# Substitutions in a minibinder against a DUF4325 protein

The target was a bacterial DUF4325 domain-containing protein.

Target sequence: MKIINIRENFSRYPAGRYRADGPYNGEKFREELLVPALSEAIDKGEKVKVELDGVRGYNSSFLEEAFGGLVRSGKFASTRDLSERFEFVSTDKSLIEEIRGYMEEATPAVAQ

Starting minibinder sequence: SEIDRLIDRYMNLEVKKRDLRRMRQLLEEAVREGRYEDADMLEELIPKAQWVVENRPPGSPNSEDDQ

Predicted starting complex, target first:
């Protein structure tokens, strides 16, 4: 199982939507951590575990770009129920619901 | 706390040059006073805040940070 610990593998202070917003933004997290981990996990028939606790907090723009942007990118358009390929670990269940909501609400792009 | 407020300014992308100077002052104080948990937080924060300050457009209406 692929494991991403945001505090240890990314930043204690995740912030911003796009690369121009700051050094540890949602676009960076998506492209550099989520996409590679998810690609490998799908190839192996595994889930990706995302450990969310221990960071300062999460802005909605960060989460939406990371996870909603994942769906919008179209990179995984052939994967059914992409949201279910993640196991989220947090004491904050509303945070998990928020993240899953962004993925469910996003519209996949047509892959070119 | 003042450190918490500065973290929030960074997280909201509102951090300015004067905030960065204050972060550095607080780091020096924390080390001097043996408050190593505070120092660890600031050591991680400062380079990130510096990046944001350095990438802001020149001539911003809030350029008072350059004084």
């Amino acid at each position: 199982m692929k494991i991403i610990n945001i505090r240890e593998n990314f930043s204690r202070y995740p912030a911003g939507r796009y690369r121009a917003d700051g050094p540890y933004n949602g676009e960076k997290f998506r492209e550099e951590l989520l996409v590679p981990a998810l690609s490998e996990a799908i190839d192996k028939g595994e889930k990706v575990k995302v450990e969310l606790d221990g960071v300062r907090g999460y802005n909605s723009s960060f989460l939406e770009e990371a996870f909603g942007g994942l769906v919008r990118s179209g990179k995984f358009a052939s994967t059914r129920d992409l949201s279910e390929r993640f196991e989220f670990v947090s004491t904050d269940k509303s945070l998990i619901e928020e993240i899953r909501g962004y993925m469910e609400e996003a519209t996949p792009a047509v892959a070119q | 706390s003042e450190i918490d407020r500065l973290i929030d300014r960074y997280m909201n992308l509102e951090v300015k040059k004067r905030d960065l100077r204050r972060m550095r002052q607080l780091l020096e104080e924390a080390v001097r006073e043996g408050r190593y948990e505070d120092a660890d937080m600031l050591e991680e924060l400062i380079p990130k805040a510096q990046w944001v300050v350095e990438n802001r457009p020149p001539g911003s209406p809030n350029s008072e940070d350059d004084q």

All structures and changes in binding described here were computed predictions, not measurements.

Trial 1. K16R made predicted binding much weaker than that of the starting design, which remained the current lead. The binder's Lys16 lay in a loop and had no steady contact with the target, yet with arginine there the binder could no longer be placed reliably. The substitution preserved the positive charge, and the contacts did not explain so large a loss.

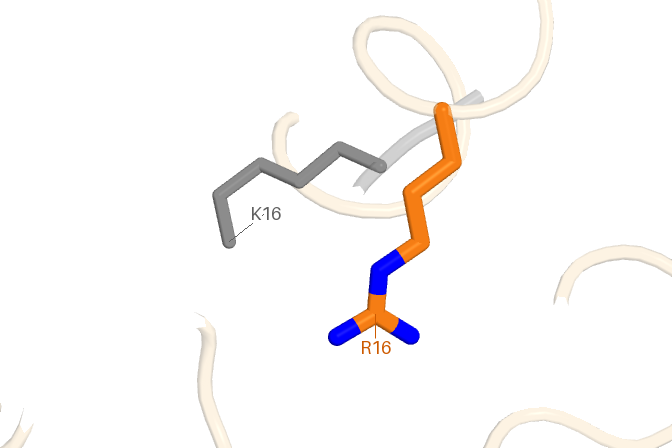
K16R laid onto the earlier design's pose, with the old side chain gray and the new one orange; target residues, blue in close-ups, are too distant to be drawn here. In every panel, a dashed line is a polar contact in that particular model; only those that persist from model to model count as bonds in the text.

Trial 2. With D4L and I7Q, the modelled interface deteriorated sharply. In helix 1 of the binder, Asp4 had formed a salt bridge with target Arg56, while Ile7 had rested against target Tyr13 and Arg56. The variant had no dependable binding position. Leucine cannot pair with a charge and glutamine is more polar than isoleucine, so either substitution could have loosened this patch.

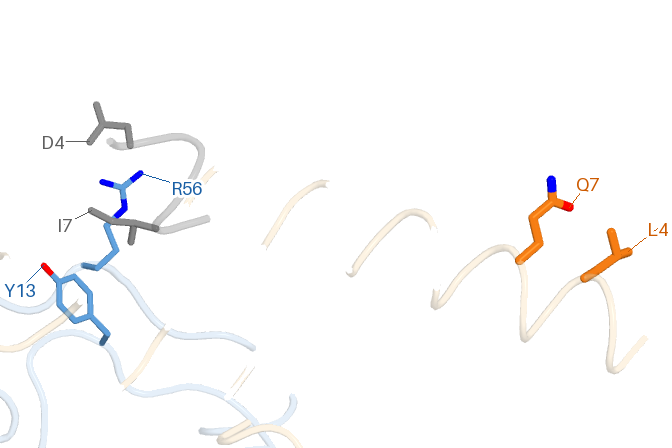
D4L and I7Q laid onto the earlier design's pose, beside target Tyr13 and Arg56.

Trial 3. W51L and V52I together weakened predicted binding. In the binder's helix 3, Trp51 had covered target Gly22 and Pro23, whereas Val52 had only grazed that loop. The new complex was too uncertain for contacts to be assigned. A broad indole ring suits the exposed backbone of glycine and the ring of proline, so leucine may have covered them less well, although Ile52 could also have contributed.

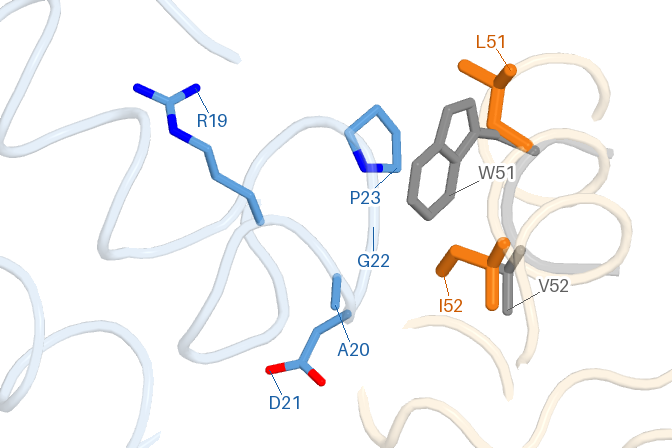
W51L and V52I with the target stretch from Arg19 to Pro23.

Trial 4. Predicted binding was far weaker after D8E and L45G. The binder's Asp8, in helix 1, had made a salt bridge with target Arg56, and its Leu45, in helix 3, had lain against target Tyr13. No reliable arrangement emerged for the variant. Glutamate retained the charge, but glycine removed a hydrophobic side chain and tends to destabilize helices, making it the likelier, though unproven, cause.

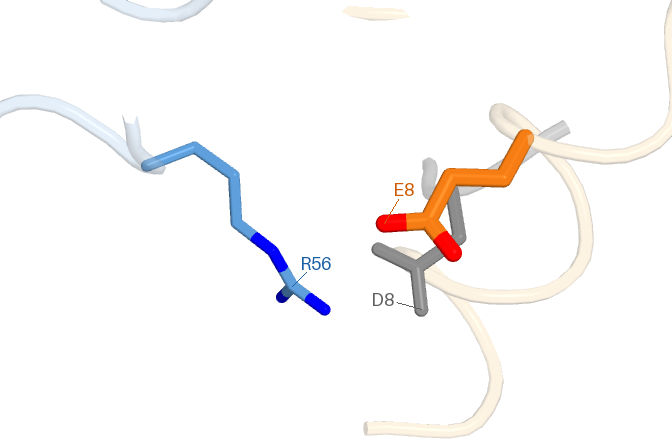
D8E superimposed on the earlier design's pose, next to target Arg56.

Trial 5. Y10F and D40E caused a large deterioration in the modelled interface. Tyr10 in binder helix 1 had packed against target Tyr13, and Asp40 in binder helix 3 had paired with target Arg12. Both substitutions were conservative, removing a hydroxyl and adding a methylene respectively, yet the binder's placement became uncertain. At least one of these sites may have depended on exact side-chain geometry.

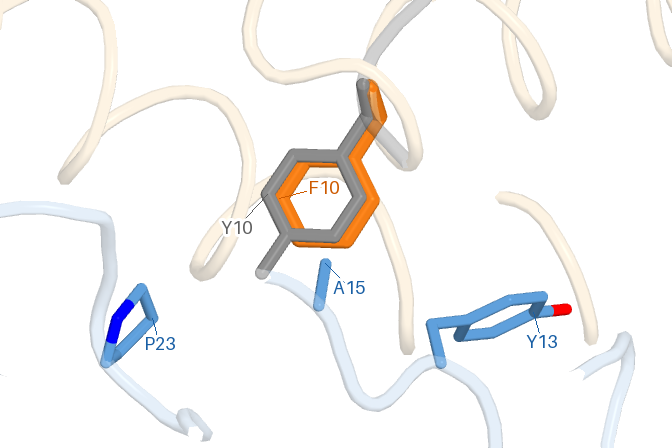
Y10F with target Tyr13, Ala15 and Pro23.

Trial 6. The pair M11W and M41W greatly weakened predicted binding. The binder's Met11, in helix 1, had fitted among target Tyr13, Pro14 and Arg56, while its Met41, in helix 3, had hydrogen-bonded through the backbone to target Tyr13. The variant gave no trustworthy complex. Methionine is slender and flexible, and a rigid indole at either site may have crowded the space around the target tyrosine.

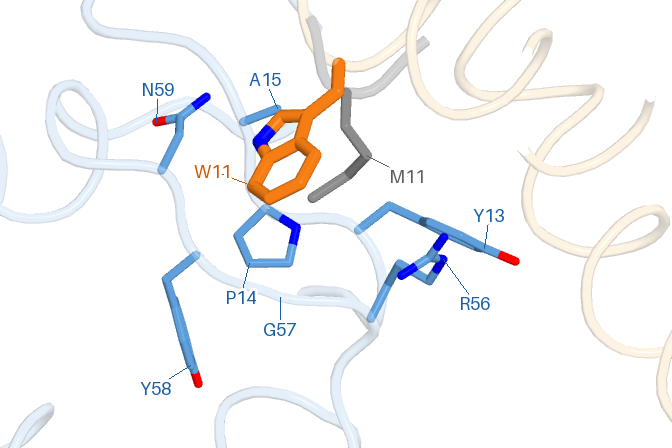
M11W among target Tyr13 to Ala15 and Arg56 to Asn59.

Trial 7. The modelled interface deteriorated severely with Y10H and L45I. Binder Tyr10 and Leu45 had both touched target Tyr13, from different helices, but their replacements could not be located with confidence against the target. Histidine offers a smaller, more polar ring, and isoleucine branches closer to the backbone than leucine. Either might have disturbed the fit around that tyrosine.

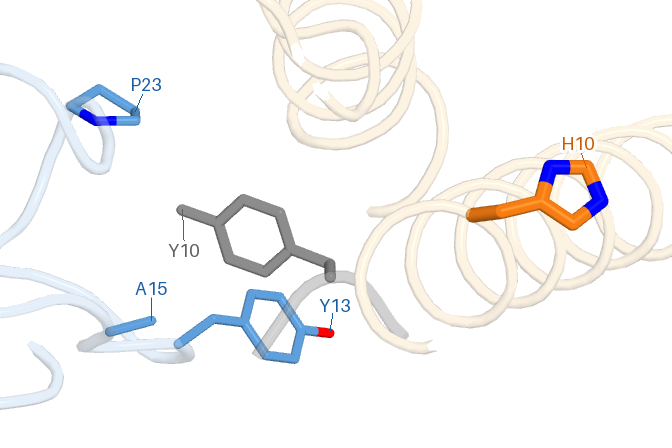
Y10H laid onto the earlier design's pose, with target Tyr13, Ala15 and Pro23.

Trial 8. Combining E44R with L45I gave weaker predicted binding, and the starting design was still the current lead. Glu44 in binder helix 3 had packed against target Arg12 and Tyr13, holding Arg12 by both a salt bridge and a hydrogen bond to its backbone. The variant's contacts were unresolved. Charge reversal plausibly introduced repulsion, but L45I, shared with the previous trial, could not be ruled out.

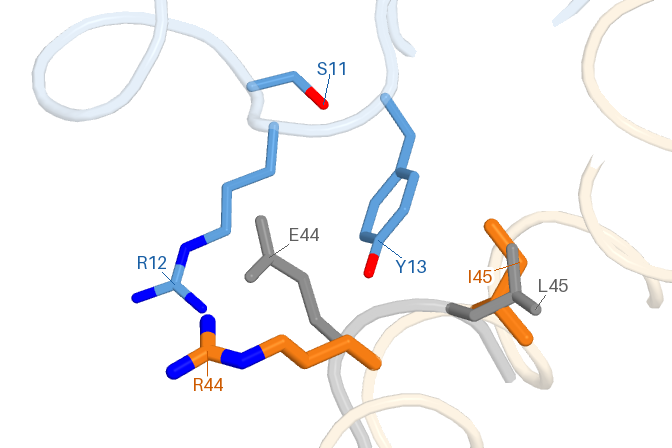
E44R and L45I beside target Ser11, Arg12 and Tyr13.

Trial 9. E14R improved the modelled interface, and the variant became the current lead. Neither glutamate nor arginine at this binder loop position made steady contact with the target. Elsewhere, binder Glu44 gained a salt bridge with target Arg7 and lost its hydrogen bond to the backbone of target Arg12. The benefit therefore appeared indirect, perhaps arising from altered loop conformation or charge balance, though the contacts did not establish how.

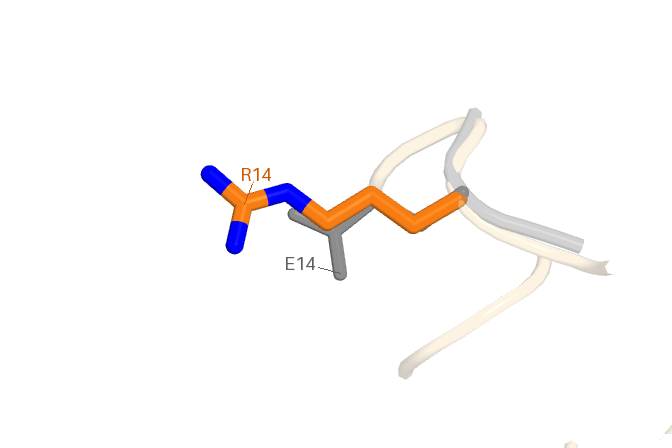
E14R, with no target residue near enough to be drawn.

Trial 10. Predicted binding grew stronger with L13M and K48Q, and both were carried forward. In the binder loop, Leu13 had touched target Asp21, and Met13 reached target Ala15 as well. In binder helix 3, Lys48 had lain against target Tyr13, Pro23 and Tyr24. Gln48 kept the latter two contacts and formed a hydrogen bond with target Ser11. A neutral amide suits a serine hydroxyl and may have been better tolerated near the target's arginines, but the two substitutions were not tested separately.

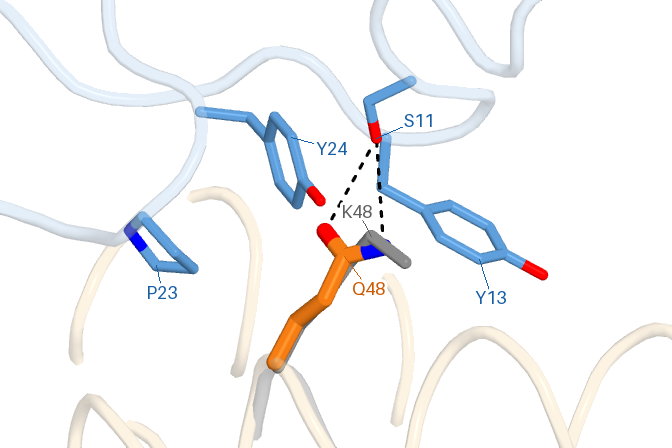
K48Q with target Ser11, Tyr13, Pro23 and Tyr24.

Trial 11. M13L and I46V improved the modelled interface further, giving a current lead that carried E14R, I46V and K48Q. The restored binder Leu13 touched target Gly16 and Asp21, where methionine had touched Ala15 and Asp21. Position 46 in binder helix 3 had no persistent target contact with either side chain. Methionine was evidently dispensable, but the gain could have come from the loop contact, a subtle adjustment within the binder, or both.

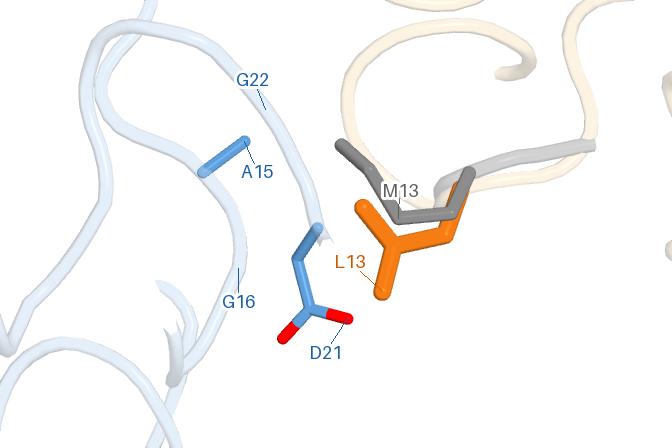
M13L near target Ala15, Gly16, Asp21 and Gly22.

Trial 12. I7K and L45F left predicted binding far weaker than that of the current lead. Binder Ile7 and Leu45 had both supplied aliphatic surface to target Tyr13, with Ile7 also meeting target Arg56. The variant could not be positioned convincingly. Lysine may have been repelled by that arginine, and phenylalanine may have been too bulky beside the tyrosine.

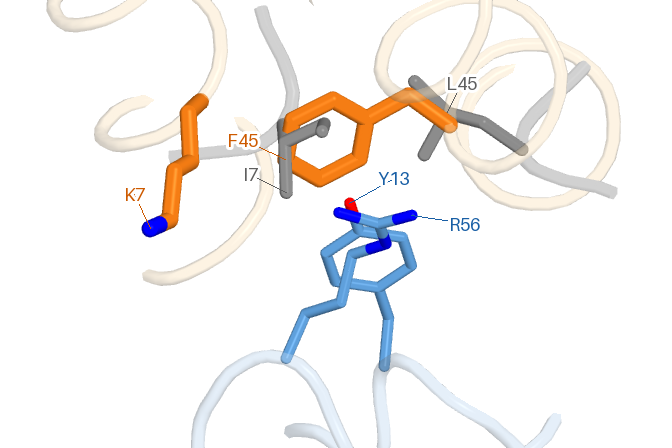
I7K and L45F with target Tyr13 and Arg56.

Trial 13. The modelled interface deteriorated on introducing D40I and M41Q. The salt bridge from binder Asp40 to target Arg12 gave way to a glancing contact from isoleucine, and binder Glu44 lost its pairing with target Arg7. Binder Gln41 retained the hydrogen bond to target Tyr13, as a bond made through the backbone need not depend on the side chain. The lost charge pairs seemed the more likely explanation.

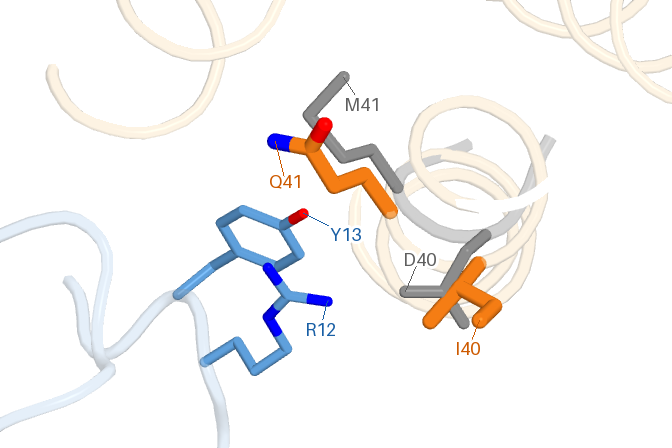
D40I and M41Q beside target Arg12 and Tyr13.

Trial 14. Y10D with M41K produced much weaker predicted binding. Binder Asp10 lost the contact that the aromatic ring had made with target Tyr13, and binder Lys41 only brushed target Arg12 and Tyr13, without the former backbone hydrogen bond. The salt bridge from binder Glu44 to target Arg7 also disappeared. New hydrogen bonds joined the binder's Asp40 backbone to target Arg12 and its Gln48 to the target Tyr13 backbone, but apparently could not make up for these losses.

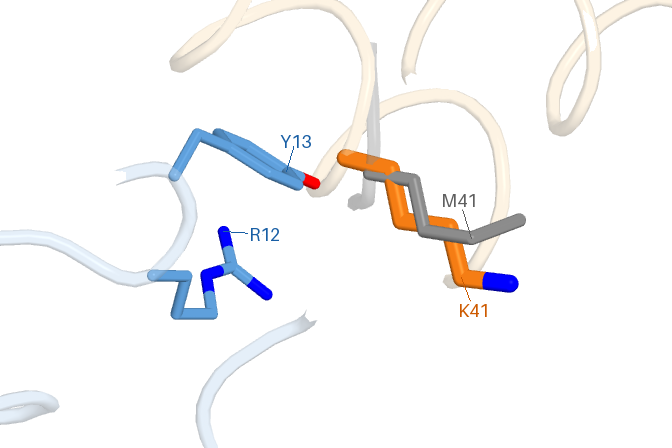
M41K with target Arg12 and Tyr13.

Trial 15. After M11H and M41D, the modelled interface deteriorated greatly. In the current lead, Met11 had spanned target Tyr13, Pro14, Ala15 and Arg56, and the Met41 backbone had bonded to target Tyr13. The variant's mode of binding was uncertain. As in trial 6, both methionines had been replaced, this time by more polar residues, suggesting that at least one site needed a flexible, nonpolar side chain.

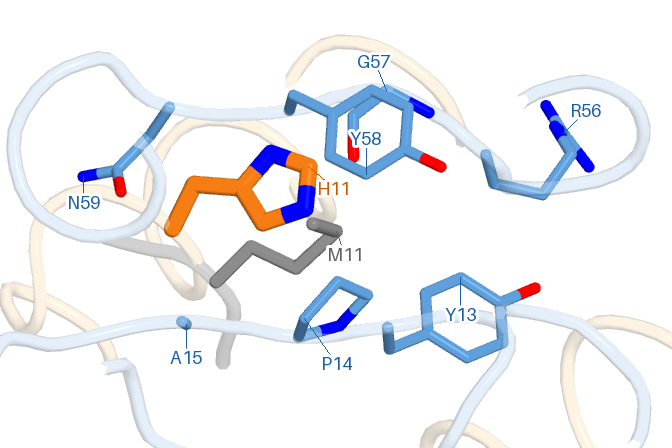
M11H among target Tyr13 to Ala15 and Arg56 to Asn59.

Trial 16. L13V and Q48M weakened predicted binding. The shorter binder Val13 kept contact with target Asp21 but not Gly16. Binder Met48 lay against target Tyr13, Pro23 and Tyr24, without glutamine's hydrogen bond to target Ser11. The binder also lost its Asp40 and Glu44 salt bridges to target Arg12 and Arg7, respectively, and its Met41 backbone bond to target Tyr13. Although binder Trp51 now reached target Ala20, the added packing seemed a poor exchange for the polar contacts.

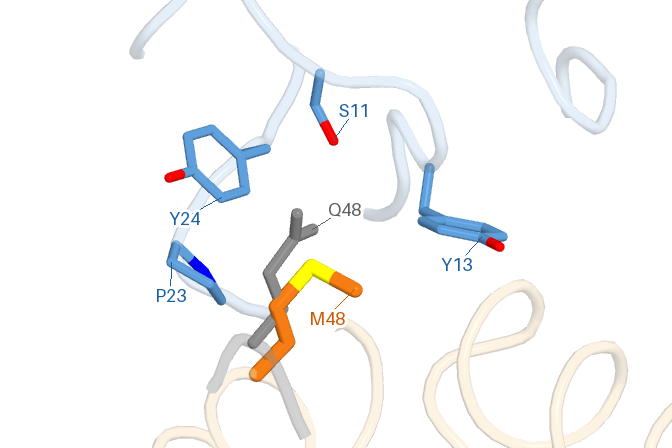
Q48M with target Ser11, Tyr13, Pro23 and Tyr24.

Trial 17. A steep deterioration of the modelled interface followed Y10L and W51I. Binder Ile51 still covered target Gly22 and Pro23, but binder Leu10 left target Tyr13 and merely skimmed Ala15. The polar contacts rearranged: binder Glu44 exchanged target Arg7 for Ser11, while binder Gln48 moved from Ser11 to the target Tyr13 backbone. The binder backbone lost its bond from Met41 to target Tyr13 and gained one from Asp40 to target Arg12. These shifts suggested that one or both aromatic residues had helped seat the binder.

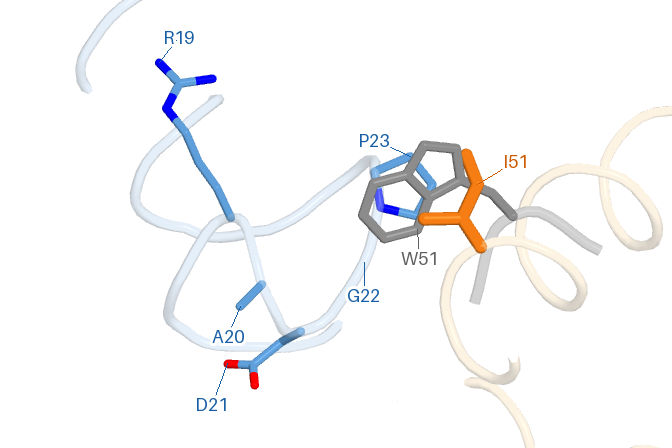
W51I alongside the target stretch from Arg19 to Pro23.

Trial 18. Predicted binding became far weaker with E44M and Q48N. Binder Glu44 had formed salt bridges with target Arg7 and Arg12 and, in the current lead, again bonded to the Arg12 backbone. Methionine kept only the packing against target Tyr13. Binder Asn48 still touched target Pro23 and Tyr24 but made no bond to Ser11, probably because it was a methylene shorter than glutamine. A new contact between binder Trp51 and target Ala20 did not compensate.

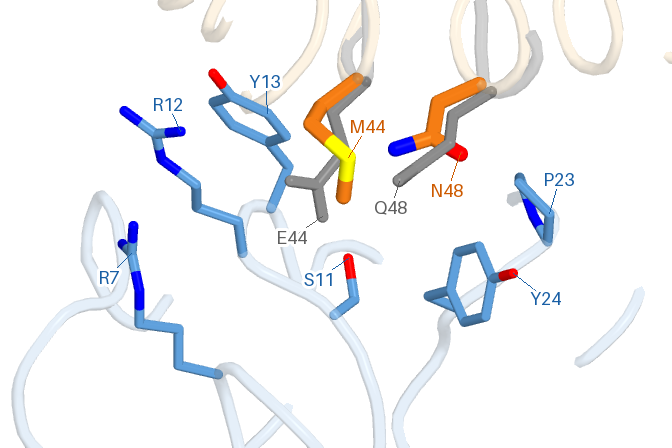
E44M and Q48N with target Arg7, Ser11, Arg12, Tyr13, Pro23 and Tyr24.

Trial 19. With I7Q and D40K, the modelled interface deteriorated. Binder Gln7 preserved isoleucine's contacts with target Tyr13 and Arg56 and added a hydrogen bond to that tyrosine, which binder Gln48 now touched too. However, binder Lys40 made no lasting contact in place of the salt bridge to target Arg12, and binder Leu13 lost target Gly16. Placing a positive charge near arginine was a plausible cause, although its effect was not isolated.

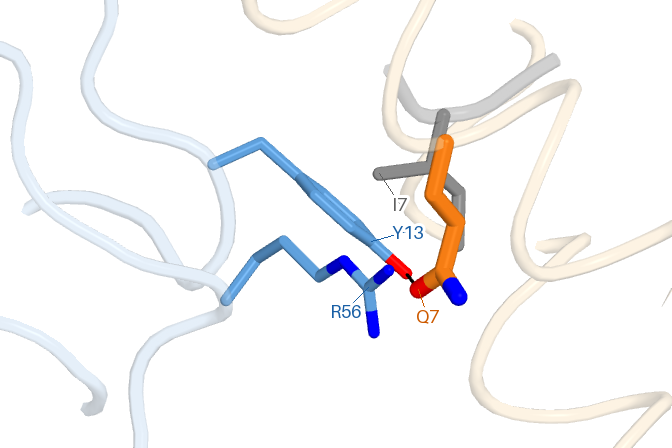
I7Q beside target Tyr13 and Arg56.

The best design overall came from trial 11 and carried E14R, I46V and K48Q. Its interface was modelled with confidence, and its predicted binding was much stronger than that of the starting design.

Final sequence: SEIDRLIDRYMNLRVKKRDLRRMRQLLEEAVREGRYEDADMLEELVPQAQWVVENRPPGSPNSEDDQ

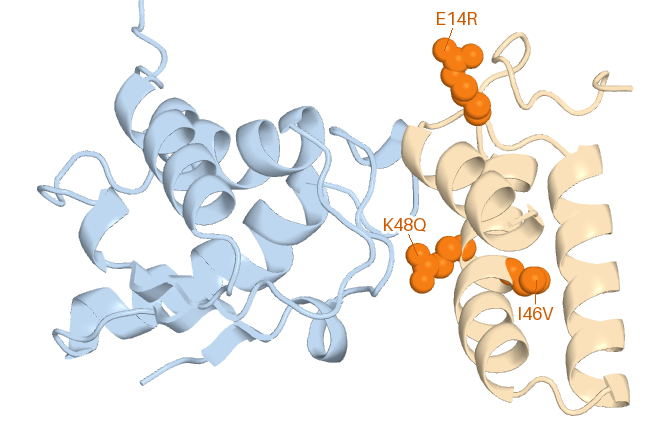
The whole final complex, with the target pale blue, the binder pale orange and the side chains that differ from the start as orange spheres.

The predictions favored a binder that surrounded target Tyr13 with closely fitted side chains: aliphatic Ile7 and Leu45, aromatic Tyr10 and flexible Met11, supported by a backbone hydrogen bond from Met41. Around this center they favored acidic residues facing the target's arginines, with binder Asp4 and Asp8 at Arg56, binder Asp40 at Arg12, and binder Glu44 at both Arg7 and Arg12. A glutamine at binder position 48 reached target Ser11 while resting on Pro23 and Tyr24. The binder's Leu13 and Trp51 supplied nonpolar cover, the first for target Gly16 and Asp21 and the second for target Gly22 and Pro23. Away from direct contact, arginine was preferred to glutamate at binder position 14, the only gain traced to a single substitution.

The same predictions argued against removing or reversing the binder's interface acids, altering the size or polarity of its residues around target Tyr13, shrinking its Leu13 or Trp51, or giving position 48 a shorter or nonpolar side chain. Those cautions came from paired substitutions, so each was less certain for any single position. Even conservative changes called for care, since K16R alone greatly weakened predicted binding from a site with no steady target contact.